User: The target is a GIY-YIG domain-containing protein from Bacteroidota.

Target sequence: MKLDTVDILGQSEKFLLKAARQISKITINPLAEVSFHSSEFRNKVILKDYSDKIPQSKRPLIYIISLQTKAVLPALIRNFEEYHRTNIQRTKNVDRVNLARHNKTASKVLYVGSSTTDFRTRIKNHLGTEGIRTYSMHLCKWDNGLDYNLNISAFELIGENTEKIDRFLVEIIEQQFWEELRPVFGKKSGL

Starting binder sequence: MSLEELRRREDRLLRRLERLEAEYEARGGNDPELRRAIVAAIREYVEAVLEVIRQEVREMMRRQ

Model: All the structures here, and every gain, loss or tie in binding, are computed rather than measured.

User: What does changing the binder's Glu21 to Gln do to binding?

Model: Nothing notable; predicted binding holds steady. Glu21, in the first helix, only grazes the target's Leu17 and Arg21, and Gln still grazes that leucine. Binder Ile42 loses its contact with the same leucine, at no apparent cost. The starting binder remains the parent sequence.

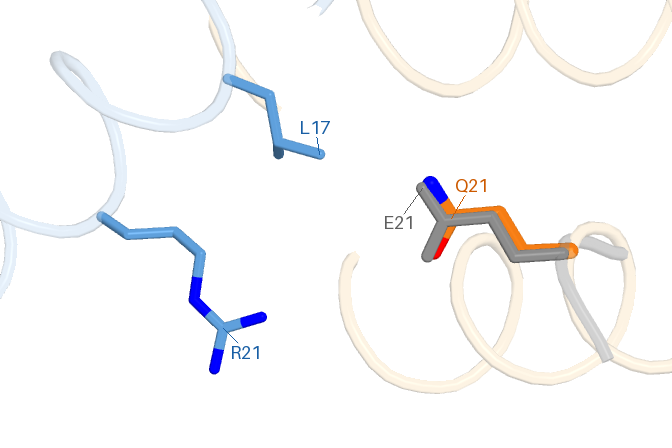
Glu21 to Gln beside target Leu17 and Arg21, with the old side chain gray, the new one orange and target residues blue. In every panel, a dashed line is a polar contact in that particular model; the discussion ignores those that don't recur across predictions.

User: Is Val49 to Leu likely to make the binder stickier?

Model: No, it is predicted to be far less sticky. Both side chains reach from the second helix to target Ala20, Ile23 and Ser24. With Leu, however, binder Ile53 loses target Ile23 and Ile173, and binder Glu10 loses its hydrogen bond to target Ser24. The longer side chain probably overfills a snug site and displaces its neighbors.

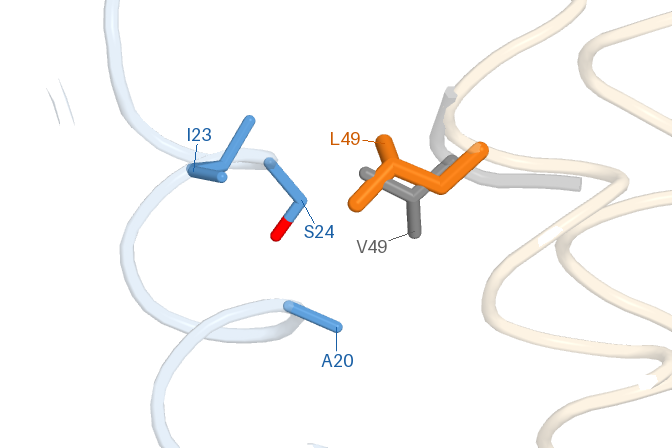
Val49 to Leu with target Ala20, Ile23 and Ser24.

User: Which binds more strongly, the parent sequence or a design with Val49 to Leu, Val57 to Trp and Arg58 to Asn?

Model: The parent sequence, by a wide predicted margin. In its second helix, Val57 nestles against target Phe177, Glu180 and Leu181, while Arg58 forms a salt bridge with Glu180. The variant cannot be placed reliably, so its contacts are unknown. Leu49 is already costly alone, leaving the other substitutions' share unclear.

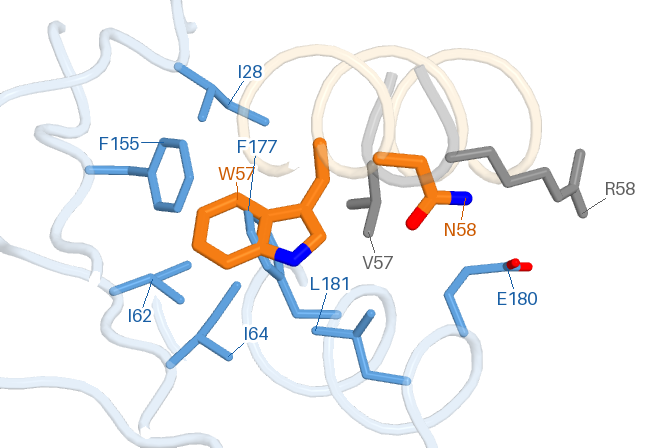
Val57 to Trp and Arg58 to Asn, overlaid on the parent's pose near target Phe177, Glu180 and Leu181.

User: If the binder carried Val39 to Leu, Val46 to Asp and Glu56 to Lys, would binding get stronger?

Model: No, it is expected to weaken. All three lie in the second helix. Leu39 keeps valine's contact with target Glu13 and adds Gly10, while Lys56, like Glu, only skims the target. Val46 lightly touches target Leu16 and Ala20, whereas Asp presses on Ala20 and brings a negative charge near Glu13. Repulsion is a plausible cause, though it isn't isolated.

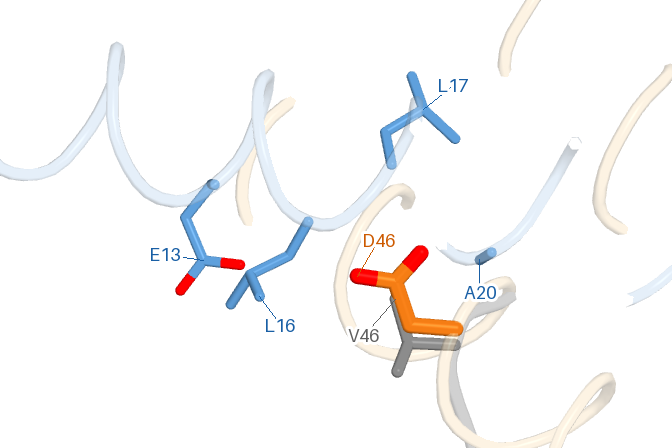
Val46 to Asp among target Glu13, Leu16, Leu17 and Ala20.

User: What do Arg35 to Glu, Tyr45 to Met and Arg54 to Ser do together?

Model: They sharply weaken predicted binding. In the parent's second helix, Arg35 pairs with target Glu13, Tyr45 covers target Leu17 and Ala20, and Arg54 hydrogen-bonds to target Gln176. No dependable binding arrangement emerges for the variant. Charge reversal near Glu13, the lost ring or the shortened side chain at 54 could each contribute.

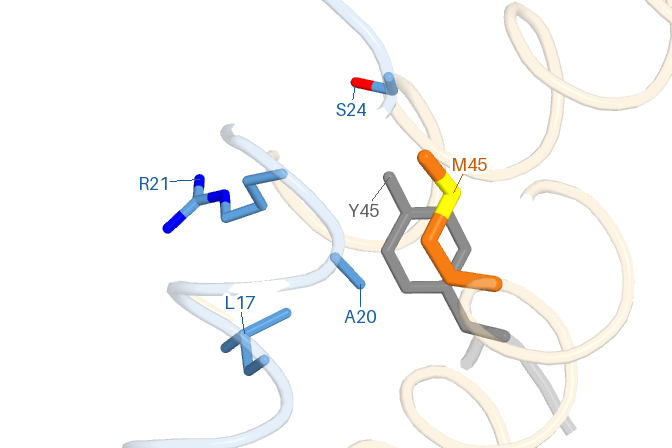
Tyr45 to Met near target Leu17, Ala20, Arg21 and Ser24.

User: Is Arg58 to Gln likely to make the binder stickier?

Model: No, it is expected to be much less sticky. Gln still lies against target Glu180, but offers a neutral hydrogen bond in place of arginine's salt bridge. With no other contact changing, the positive charge seems to be what matters.

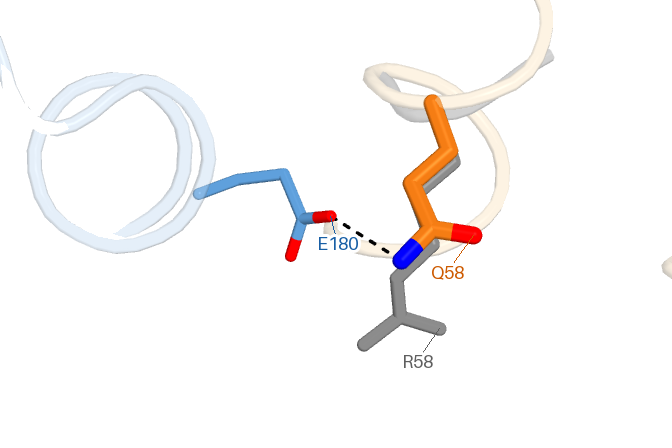
Arg58 to Gln beside target Glu180.

User: How does a design with Arg35 to Ser, Ile53 to Asn and Gln64 to Gly rank against the parent sequence?

Model: The parent sequence is predicted to bind far more strongly. Ser35 gives up the salt bridge to target Glu13, and Gly64, at the binder's tail, loses a hydrogen bond to target Ser153. Ile53 touches target Ile23, Ile173 and Gln176, but Asn keeps only Gln176. A polar amide probably suits those isoleucines poorly, though the three losses can't be weighed separately.

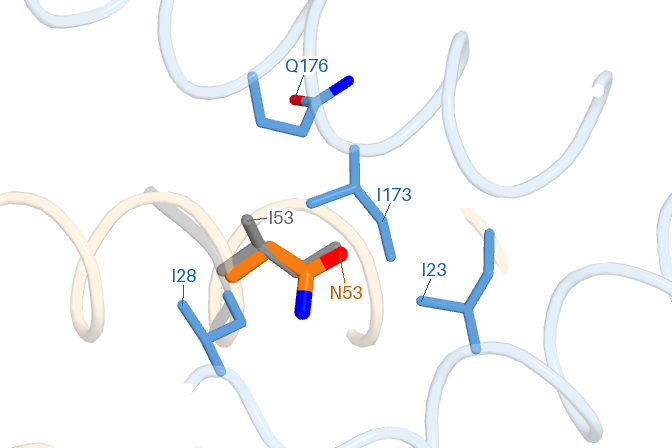
Ile53 to Asn among target Ile23, Ile28, Ile173 and Gln176.

User: Would binding get stronger with Val57 to Ser?

Model: No, the prediction is a steep drop. Ser still touches target Phe177 and Glu180 but no longer reaches Leu181, and surrounding contacts rearrange. A small hydroxyl side chain likely leaves this largely oily patch poorly covered.

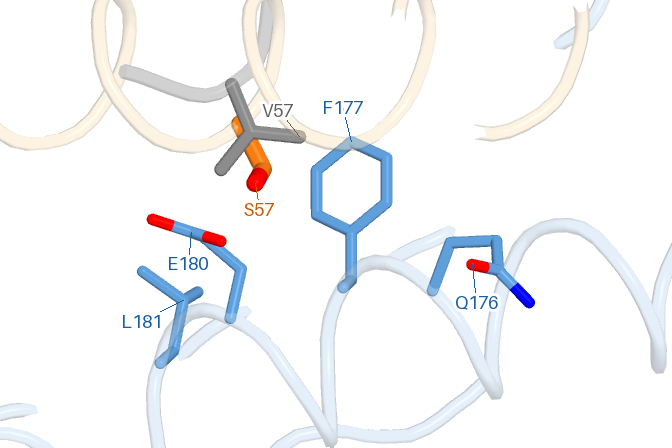
Val57 to Ser with target Gln176, Phe177, Glu180 and Leu181.

User: What does Met60 to Leu do to binding?

Model: Very little, by the predictions. Met60, late in the second helix, touches target Ile28, Phe155 and Phe177. Leu keeps only Phe155, which suggests the other contacts are dispensable here. The parent keeps Met.

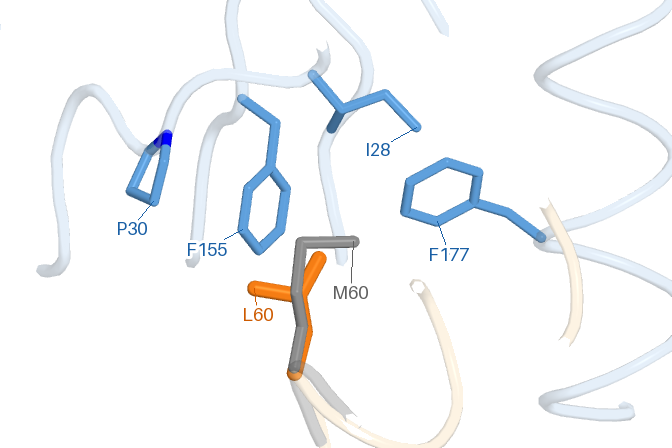
Met60 to Leu near target Ile28, Pro30, Phe155 and Phe177.

User: Are Val39 to Thr, Val46 to Leu and Val49 to Leu likely to make the binder stickier?

Model: No, the prediction is far less sticky. Thr39 adds a hydrogen bond to target Glu13, and Leu46 settles against target Leu16. But Leu49 again comes with the loss of binder Glu10's bond to target Ser24. Since Leu49 is so damaging alone, it may mask whatever the other two offer.

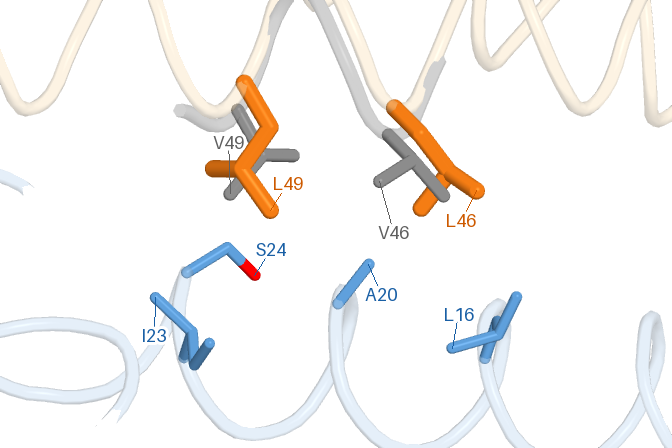
Val49 to Leu and Val46 to Leu with target Leu16, Ala20, Ile23 and Ser24.

User: Which binds more strongly, Leu14 to Asn or the parent sequence?

Model: The variant is predicted to be stronger. Leu14, in the first helix, only brushes target Arg21, whereas Asn hydrogen-bonds to it. That arginine also switches its salt bridge from binder Glu18 to binder Glu21. An amide that accepts hydrogen bonds probably suits its charged tip better than a hydrocarbon does. This design becomes the parent sequence.

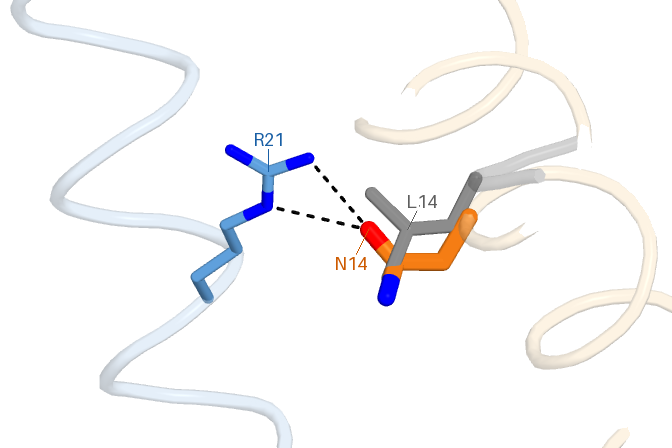
Leu14 to Asn beside target Arg21.

User: If the binder carried Leu17 to Val, would binding get stronger?

Model: No, computed binding stays about the same. This first-helix residue rests on the target's own Leu17, and the smaller Val preserves that hydrophobic contact, which is apparently enough. The parent keeps Leu.

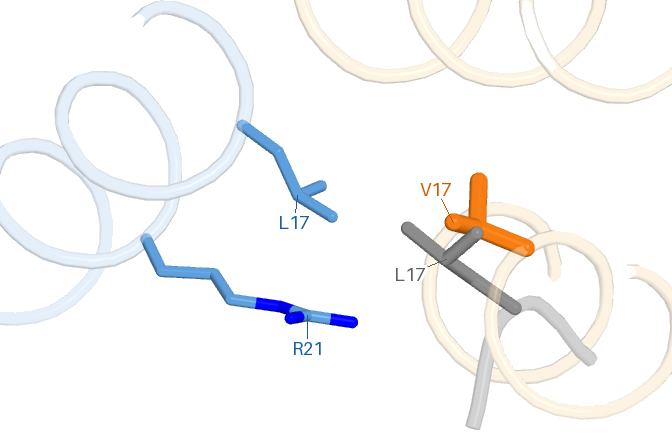
Binder Leu17 to Val with target Leu17 and Arg21.

User: What do Glu10 to Tyr, Val57 to Ile and Met60 to Tyr do to binding?

Model: They greatly weaken it in the predictions. Tyr10, in the first helix, leans on target Ser24 without glutamate's hydrogen bond. Ile57 keeps valine's contacts and adds target Gln176, while Tyr60 retains only Phe155. Binder Ile53 also loses target Ile173, and binder Gln64 its bond to Ser153. Added bulk may unseat the binder, but this design can't show which substitution is responsible.

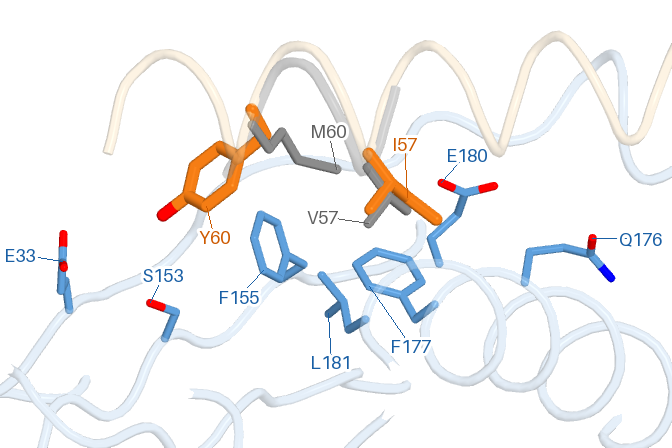
Val57 to Ile and Met60 to Tyr near target Phe155, Gln176, Phe177, Glu180 and Leu181.

User: Is Glu10 to Arg likely to make the binder stickier?

Model: No, predicted binding is essentially unchanged. Arg touches target Ser24 without hydrogen-bonding to it, and binder Tyr45 supplies a bond to that serine instead, perhaps compensating. The parent keeps Glu.

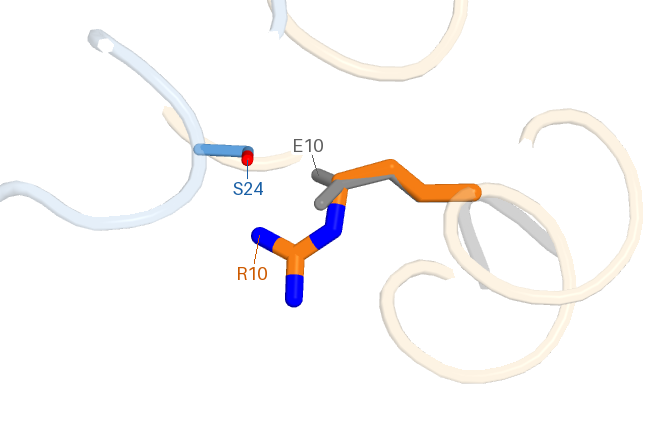
Glu10 to Arg beside target Ser24.

User: How does a design with Glu10 to Leu, Val49 to Ile and Leu50 to Val rank against the parent sequence?

Model: The parent sequence is far ahead in predicted binding. Leu10 hardly reaches target Ser24, while Val50 keeps leucine's contact with target Gln176. Ile49 touches target Ala20 as well as Ile23 and Ser24, but binder Ile53 loses Ile23, and binder Leu17 and Ile42 also shed contacts. This resembles the apparent crowding with Leu49, though Ile49 isn't tested alone.

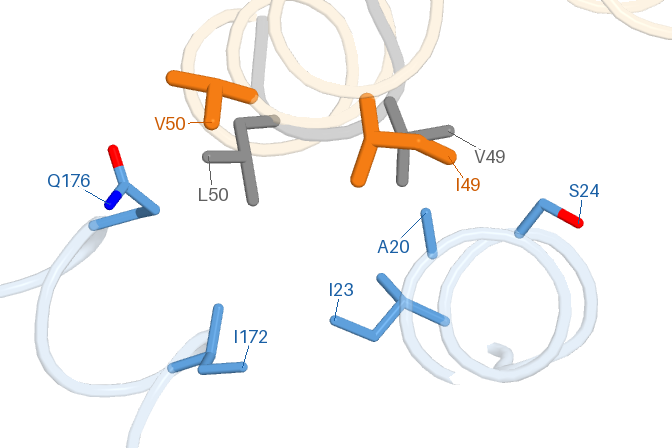
Val49 to Ile and Leu50 to Val with target Ala20, Ile23, Ser24, Ile172 and Gln176.

User: Would binding get stronger with Glu10 to Tyr alone?

Model: No, it is predicted to weaken greatly. Tyr trades the hydrogen bond to target Ser24 for simple contact. Arg does so too without penalty, so the lost bond doesn't fully explain this; a rigid ring may fit worse than a flexible, charged chain. Tyr10 could also account for the decline when combined with Ile57 and Tyr60.

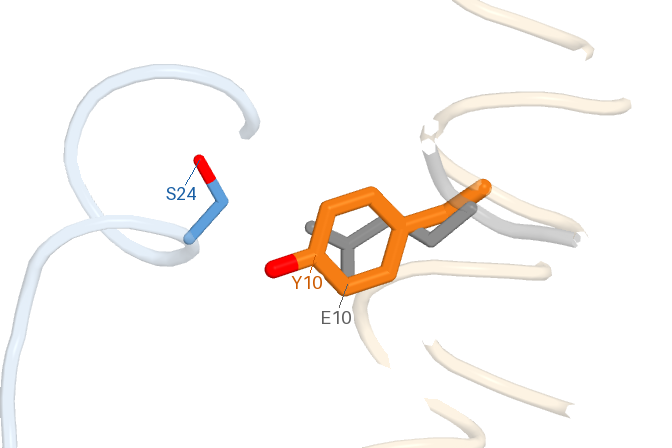
Glu10 to Tyr beside target Ser24.

User: What do Ser2 to Asn, Val39 to Ser and Glu56 to Gln do to binding?

Model: They strengthen predicted binding. Position 2, at the binder's tip, makes no lasting target contact either way, and Gln56 grazes target Ile28 as Glu does. Ser39 replaces valine's nonpolar contact with target Glu13 by a hydrogen bond. A hydroxyl suits a carboxylate, making this a plausible source of the gain, but it isn't isolated. All three enter the parent sequence.

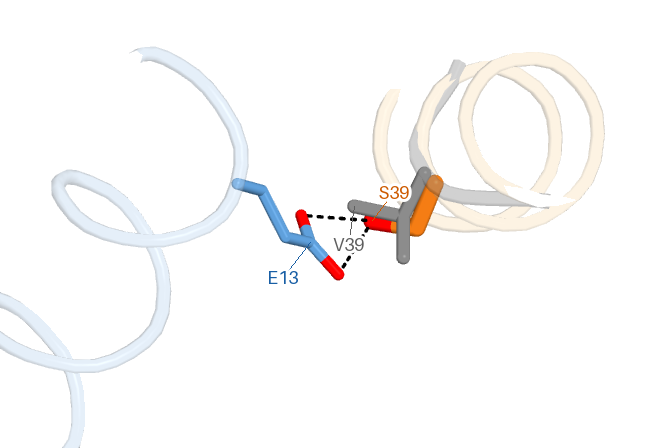
Val39 to Ser beside target Glu13.

User: Are Glu10 to Arg, Glu18 to Asp and Glu44 to Ala likely to make the binder stickier?

Model: No, binding is expected to stay level. Arg10 again touches target Ser24 without a hydrogen bond, and position 44, in the second helix, has no stable target contact either way. Asp18 forms a salt bridge with target Arg21, which Glu18 now only brushes, yet the combination brings no net gain. The parent sequence stands.

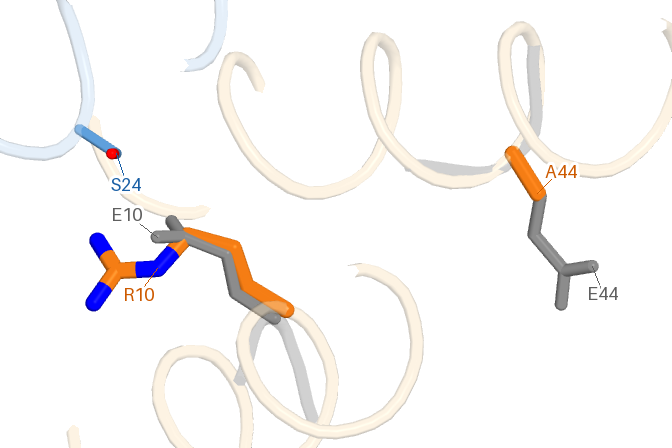
Glu10 to Arg and Glu44 to Ala, with target Ser24.

User: Which design is best overall, and what does this target want from a binder?

Model: The best predicted binder carries Ser2 to Asn, Leu14 to Asn, Val39 to Ser and Glu56 to Gln. It outranks the start and has a confidently modelled interface.

Final sequence: MNLEELRRREDRLNRRLERLEAEYEARGGNDPELRRAISAAIREYVEAVLEVIRQQVREMMRRQ

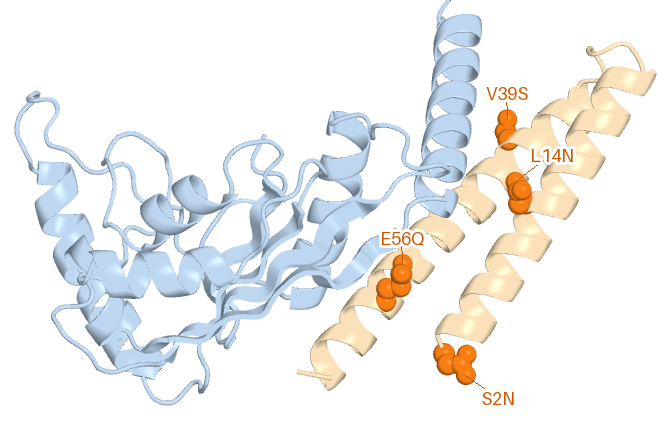
The final complex, with the target pale blue, the binder pale orange and side chains that differ from the start as orange spheres.

The predictions favor a closely fitted hydrophobic strip on the binder's second helix: Val49 against target Ala20 and Ile23, Ile53 against target Ile23 and Ile173, and Val57 against target Phe177 and Leu181. Binder Ile42, Tyr45, Met60 and Met61 extend it.

Around that strip, they favor polar partners for the target's charges: a positive Arg58 for Glu180, Asn14 and Glu21 for Arg21, and, less certainly, Ser39 for Glu13, which also pairs with binder Arg43 in this design. Binder position 17 tolerates Val, 60 tolerates Leu, and 10 accepts Glu or Arg.

They disfavor Leu at binder position 49, Ser at 57, Gln at 58 and Tyr at 10. On weaker evidence from combined substitutions, they also argue against Ile at 49, Asn at 53 and acidic side chains near target Glu13.